A nanobody against ribosomal protein uS8

The starting design is a 117-residue nanobody that sets all three CDR loops against small ribosomal subunit protein uS8 from the Patescibacteria group. Nothing here has been assayed: the structures and all effects on binding are a model's predictions. Numbering is sequential along each chain, with no antibody scheme applied.

Target sequence: MKNKKTKKKIGNINYPVGDFLTRLKNGSLAGKKTVEVQPSRLIAAVAKVLREENYLEEIREEEKQLVLRMSYRKKEPVITDIKLISKPGLRIYITRDEIEKRRSPSILIVSTPKGVMSSREAIKKGVGGEVIAEIL

Starting nanobody: QVQLVESGGGLVQPGGSLRLSCAASRSLSDFFSIGWYRQAPGKERESVASHITFGNANYADSVKGRFTISRDNAKNTVYLQMNSLKPEDTAVYYCTTIEFDGNERSWGQGTQVTVSS

Structure prediction before any mutation:
């Protein structure tokens, strides 16, 4: 009796940063100029990394939301793909040395003890961490 | 609860400068957005400058190149440097924040800036 209602709620695991990145990927593929998202500390930190790596042109606050203006080059989005790496229940980690050995031009977004940063900044700071996403 | 206390307003001649300060009662890291609005007599309150924690400074077109928002995290204080002031900059300037937790907006009581010859 008790489990009828909670079964449905338990099956809906909320992953706001994953939802954010999916919306950003979909917005890029659709040619959208902006994407709006409800802020959280993690979402804001990830957005900062994307701005620092020039995947975003601008981050604004409008009506209590983060409004992200996406970068384009010659009418092509700078973001071509986003791959979610870590997920609820499956956390994927990478060491600084493993980052350095990568042959891909992609950027990883890494949550480290020193904050959320790009794979390039993680090498500079000598840290590894949890890989949130790969941005191509 | 957050308290925001503005200071630095006053009377200044056209072309002059002022620096507004906003002291927050809590760490600036609690806010995803910190900014300045202004309200001139008979007009609606408008955004002047904002700073997204971890992010960009943004400015109204009317103040770009003349105003600069900055912060001192150790003092929990946000600044608005206003240069090349014009009579149309005359307004009450309000500090405002939006918290990450609960997404609540807070306002200071405002500080008067008057640009007149």
């Amino acid at each position: 009796m008790k489990n009828k209602k909670t079964k449905k709620k338990i099956g809906n695991i909320n992953y706001p940063v994953g939802d954010f990145l999916t919306r950003l990927k979909n917005g890029s593929l659709a040619g959208k100029k902006t994407v709006e998202v409800q802020p959280s500390r993690l979402i804001a930190a990830v957005a900062k990394v994307l701005r620092e790596e020039n995947y975003l042109e601008e981050i604004r606050e409008e009506e209590k939301q983060l409004v992200l203006r996406m970068s384009y080059r010659k009418k092509e989005p700078v973001i071509t793909d986003i791959k979610l790496i870590s997920k609820p229940g499956l956390r994927i980690y990478i060491t600084r040395d493993e980052i350095e050995k990568r042959r891909s031009p992609s950027i990883l977004i890494v949550s480290t003890p020193k904050g959320v940063m790009s794979s390039r900044e993680a090498i500079k700071k000598g840290v590894g961490g949890e890989v949130i996403a790969e941005i191509l | 609860q957050v308290q925001l206390v503005e200071s630095g307003g006053g009377l200044v001649q056209p072309g002059g400068s002022l620096r507004l300060s906003c002291a927050a009662s809590r760490s600036l890291s609690d806010f995803f957005s910190i900014g300045w609005y202004r309200q001139a007599p008979g007009k609606e309150r408008e955004s002047v400058a904002s700073h997204i924690t971890f992010g960009n400074a943004n400015y109204a077109d009317s103040v770009k190149g003349r105003f600069t928002i900055s912060r001192d995290n150790a003092k929990n204080t946000v600044y608005l440097q206003m240069n090349s002031l014009k009579p149309e900059d005359t307004a009450v300037y309000y500090c405002t924040t939006i918290e990450f937790d609960g997404n609540e907006r807070s306002w200071g009581q405002g500080t008067q800036v008057t640009v007149s010859s």

The site comprises a target helix bearing Arg41, Ala44, Ala45 and Lys48, a neighbouring strand that includes Ile59 to Glu61, and the loops around Pro39 and Lys64. The binder's Phe54 and Phe100 lie on the helix and its Ile52 on the strand, while its Phe32 rests against the target's Pro39, Glu61 and Lys64 to Leu66. Salt bridges join the binder's Asp30 and Asp101 to the target's Arg41, and the binder's Arg105 to the target's Glu61. Each variant alters the binder and is compared with the baseline, the best design up to that point.

The isoleucine 98 to arginine variant is a drop, predicted to bind the target far worse. In CDR3, Ile98 sits against the target's Glu61 and Lys64; with arginine, the model cannot place the binder reliably. Although arginine could pair with Glu61, a long cationic side chain may fit poorly so close to Lys64.

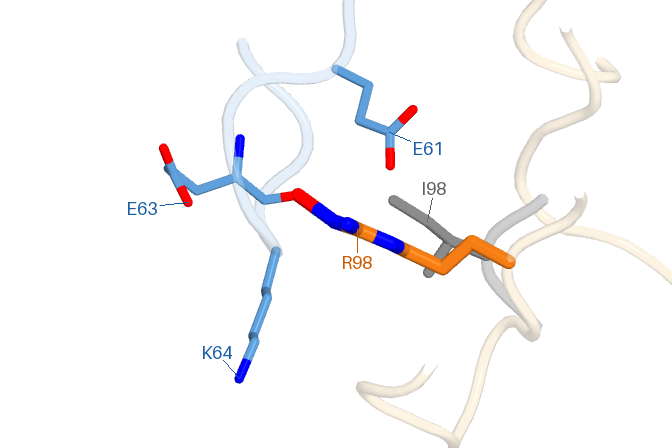
Isoleucine 98 to arginine near the target's Glu61, Glu63 and Lys64, with the old side chain gray, the new one orange and target residues blue. Here and below, any dashes link polar atoms that lie close in one sampled model; some don't hold up in repeat predictions, and the text doesn't count them.

Changing isoleucine 98 to leucine and phenylalanine 100 to leucine greatly weakens predicted binding. Phe100 covers the target's Ser40, Arg41 and Ala44 in the baseline, and the variant yields no trustworthy complex. Both positions stay hydrophobic, which suggests that shape matters, though the loss cannot be pinned on either change.

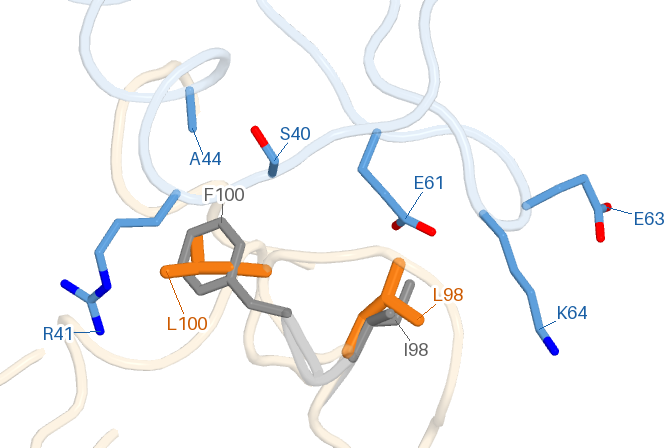
Leucines at 98 and 100, with the target's Ser40, Arg41, Ala44, Glu61, Glu63 and Lys64.

The modelled interface after changing asparagine 103 to leucine is plausibly more stable, and this variant becomes the baseline. Asn103, in CDR3, hydrogen bonds with the target's Lys64 both through its own backbone and to that residue's backbone. Leucine keeps the bond from its own backbone and adds contact with the target's Gln38 and Pro39. Covering the nonpolar proline ring seems worth more than the polar contact given up.

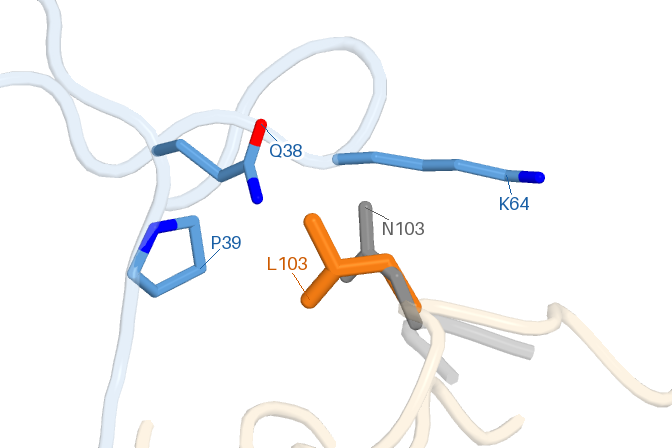
Asparagine 103 to leucine beside the target's Gln38, Pro39 and Lys64.

Against that baseline, leucine 103 to aspartate likely loses on predicted binding. The backbone hydrogen bond to the target's Lys64 survives, but contact with Gln38 and Pro39 goes and no salt bridge forms. This fits a preference for a nonpolar side chain, so leucine stays.

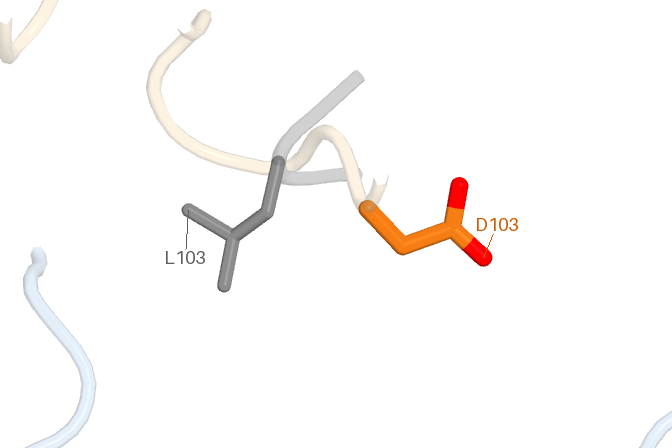
Leucine 103 to aspartate, with the old binder laid onto the new pose and no target residue near enough to draw.

The binder with isoleucine 52 changed to valine and phenylalanine 54 to tyrosine is predicted to engage the target more tightly, and both CDR2 changes carry forward. Valine keeps the target's Ile59, Arg60 and Glu61 but gives up the Leu66 contact that isoleucine makes in the baseline. Tyrosine covers Ala44, Ala45 and Lys48, as phenylalanine does. The new contacts come from the binder's Asn56, which now touches the target's Glu58 and hydrogen bonds to the backbone of Ile59. The loop may settle better along the strand, but neither change can take the credit alone.

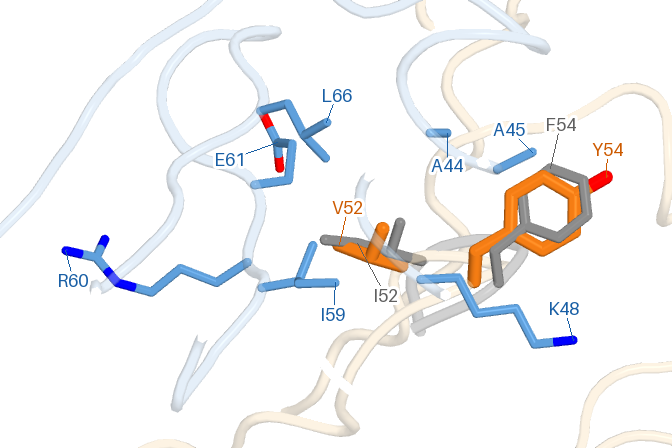
Valine 52 and tyrosine 54, with the target's Ala44, Ala45, Lys48, Ile59, Arg60, Glu61 and Leu66.

The aspartate 30 to glutamate variant brings no predicted gain or loss, and the baseline stands. In CDR1, Asp30 forms a salt bridge with the target's Arg41, which the longer glutamate only grazes. That bridge may be dispensable because the binder's Asp101 pairs with the same arginine.

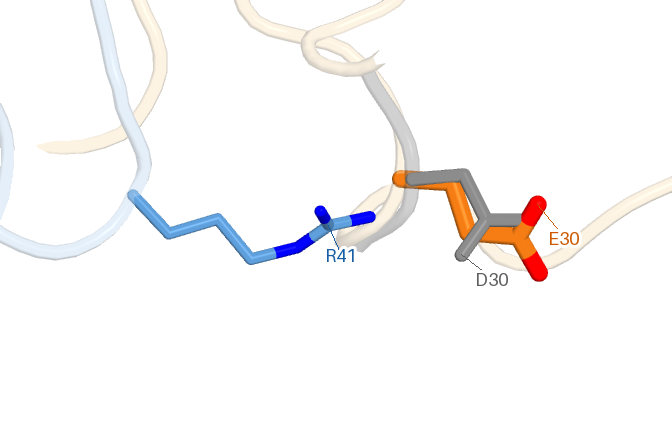
Aspartate 30 to glutamate near the target's Arg41.

Changing asparagine 56 to aspartate improves predicted binding and gives a new baseline. This CDR2 residue keeps its hydrogen bonds to the backbone of the target's Ile59, and trades contact with Glu58 for a salt bridge to Arg51 on the helix. Aspartate is nearly the same shape as asparagine, so it probably adds the charge pair without disturbing the fit. The gain comes even though the binder's Ser29 loses a backbone hydrogen bond to the target's Arg41.

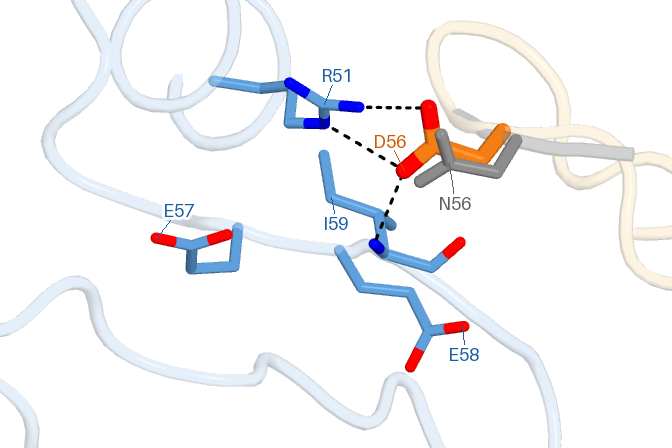
Asparagine 56 to aspartate among the target's Arg51, Glu57, Glu58 and Ile59.

The modelled interface after changing isoleucine 98 to leucine, this time alone, is plausibly less stable, so isoleucine stays. Leucine meets the same target residues, Glu61 and Lys64, but the binder's Phe32 loses touch with Lys64. Together with the arginine result, this suggests that isoleucine's compact, beta-branched shape suits the space and may help seat Phe32.

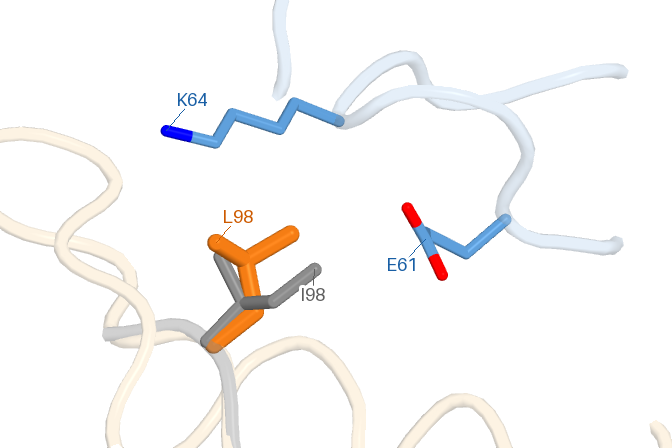
Isoleucine 98 to leucine against the target's Glu61 and Lys64.

Against the baseline, tyrosine 54 to histidine likely ties on predicted binding and is not adopted. The smaller ring still reaches the target's Ala44 and Lys48 but not Ala45, while the binder's Ser29 regains its bond to Arg41. This part of the helix appears to accept more than one kind of ring.

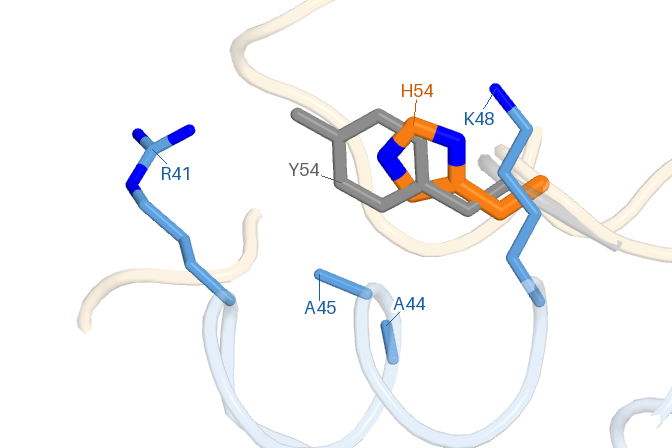
Tyrosine 54 to histidine, with the target's Arg41, Ala44, Ala45 and Lys48.

The binder with serine 33 and arginine 105 both changed to threonine is expected to engage the target about as tightly as the baseline, which stays. Thr33 touches the target's Glu61 as serine does, while Thr105 swaps the Glu61 salt bridge for a hydrogen bond to Lys64. The binder's Phe100 gains the target's Pro39, its Ile98 loses Glu61, and its Asn58 loses a hydrogen bond to Glu58. These exchanges may roughly cancel.

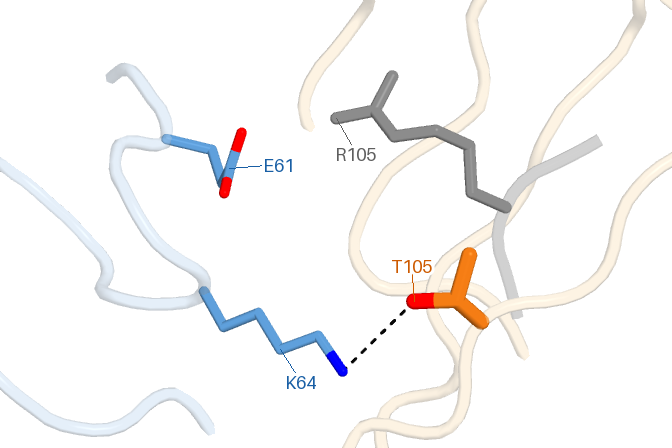
Arginine 105 to threonine near the target's Glu61 and Lys64.

The serine 29 to aspartate variant shows no predicted gain or loss and is set aside. Both side chains lie at the fringe of the interface, hardly reaching the target's Arg41. An opposite charge seems to add little without the geometry to pair.

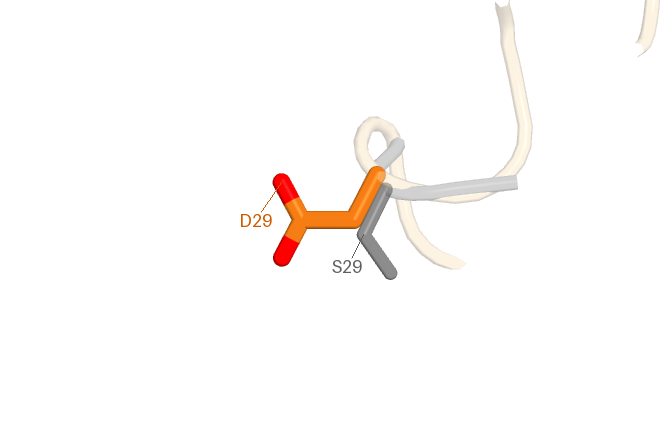
Serine 29 to aspartate, with no target residue close enough to show.

Changing glycine 55 to proline and leucine 103 to isoleucine has essentially no effect on predicted binding, so neither is kept. Position 55 shifts from brushing the target's Ile59 to brushing Lys48. Ile103 only skims Lys64, without leucine's hydrogen bond or its contact with Gln38 and Pro39. The binder's Tyr54 leaves the helix, while its Thr53 picks up the target's Lys48 and Ile59 and its Ser29 bonds to Arg41. The new contacts may compensate, but they do not clearly explain a tie after so much is lost.

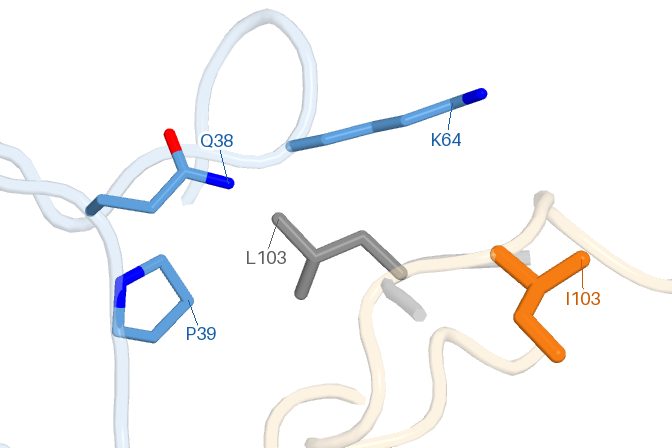
Leucine 103 to isoleucine, with the target's Gln38, Pro39 and Lys64.

The modelled interface after changing serine 29 to phenylalanine and aspartate 30 to glutamate is plausibly less stable, and the baseline holds. Phe29 makes a backbone hydrogen bond to the target's Arg41, but position 30 loses its salt bridge. The binder's Tyr54 also slips off the target's Ala45, and its Asn58 no longer bonds to Glu58. Since glutamate alone ties on an earlier baseline, suspicion falls on the bulky phenylalanine or on the combination.

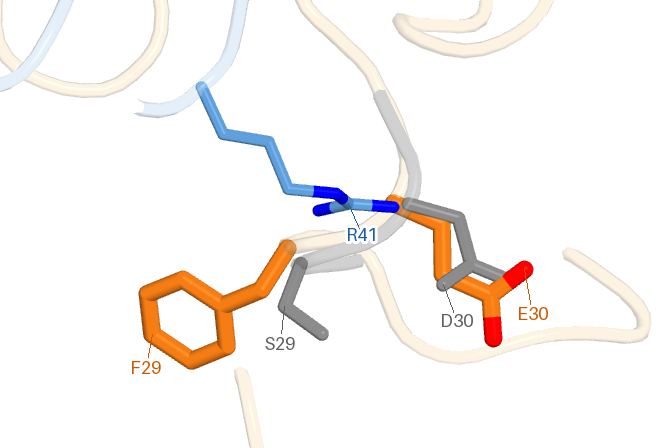
Phenylalanine 29 and glutamate 30 near the target's Arg41.

Against the baseline, aspartate 30 to tryptophan with phenylalanine 32 to threonine likely loses on predicted binding and is dropped. Tryptophan makes only glancing contact with the target's Arg41, replacing the salt bridge. Threonine keeps Pro39 but cannot span Glu61, Lys64, Gln65 and Leu66 as the ring does, and the binder's Tyr54 loses Ala45. Losing the Phe32 ring is a reasonable explanation, though it is not tested alone.

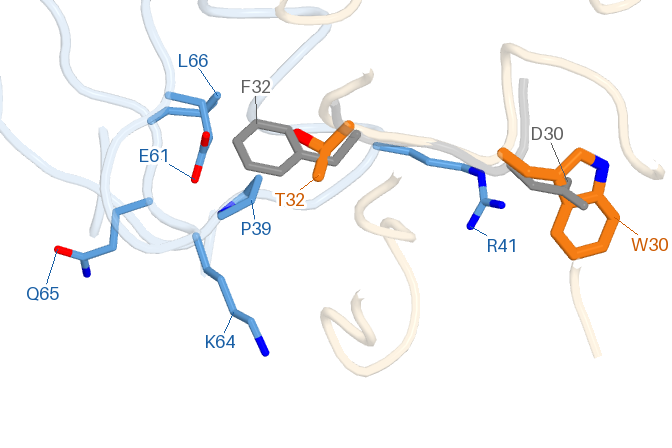
Tryptophan 30 and threonine 32, with the target's Pro39, Arg41, Glu61, Lys64, Gln65 and Leu66.

The binder with tyrosine 54 changed to arginine and aspartate 101 to alanine is predicted to engage the target far less tightly, and neither change is kept. In the baseline, Tyr54 lies by the target's Lys48 and Asp101 pairs with Arg41; the variant has no dependable modelled position. Both changes make the binder more positive opposite a basic helix, so repulsion may contribute, but their effects cannot be separated.

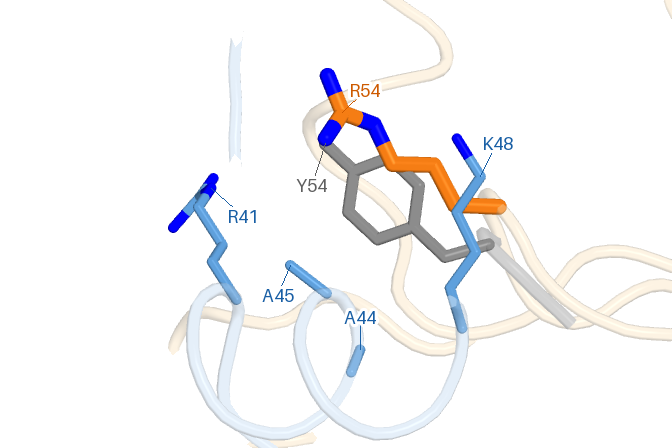
Tyrosine 54 to arginine, laid onto the earlier design's pose, with the target's Arg41, Ala44, Ala45 and Lys48.

The best design overall differs from the start by Val52, Tyr54, Asp56 and Leu103. Its predicted binding is far better than the starting design's, and its interface is modelled with confidence.

Final nanobody: QVQLVESGGGLVQPGGSLRLSCAASRSLSDFFSIGWYRQAPGKERESVASHVTYGDANYADSVKGRFTISRDNAKNTVYLQMNSLKPEDTAVYYCTTIEFDGLERSWGQGTQVTVSS

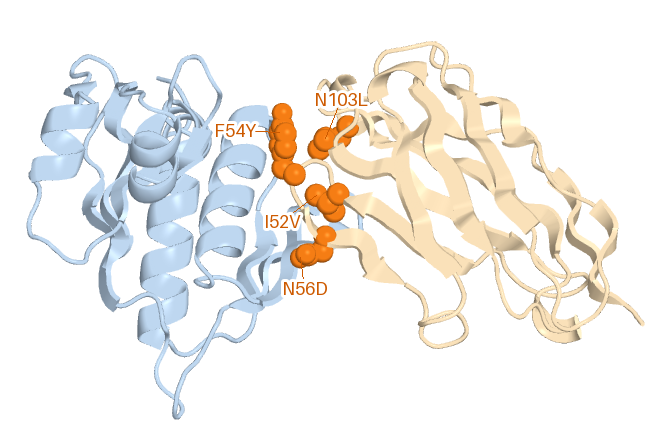
The whole final complex, with the target pale blue, the binder pale orange and the side chains that differ from the start as orange spheres.

The predictions favor a binder that combines well-fitted nonpolar side chains with acids facing the target's basic helix. The clearest preferences are isoleucine at 98 against the target's Glu61 and Lys64, leucine at 103 over Gln38 and Pro39, and aspartate at 56 to pair with Arg51 while bonding to the Ile59 backbone. Valine at 52 on the strand and tyrosine at 54 on the helix are favored as a pair, with histidine tolerated at 54. The binder's Phe32, Phe100 and Asp101 look worth keeping, although each is replaced only alongside another change.

There is some latitude at binder positions 29, 30, 33 and 105, where modest polar substitutions tie. The predictions argue against arginine or leucine at 98 and aspartate at 103 and, less directly, against bulky aromatics at 29 or 30 and added positive charge facing the target's Arg41 and Lys48.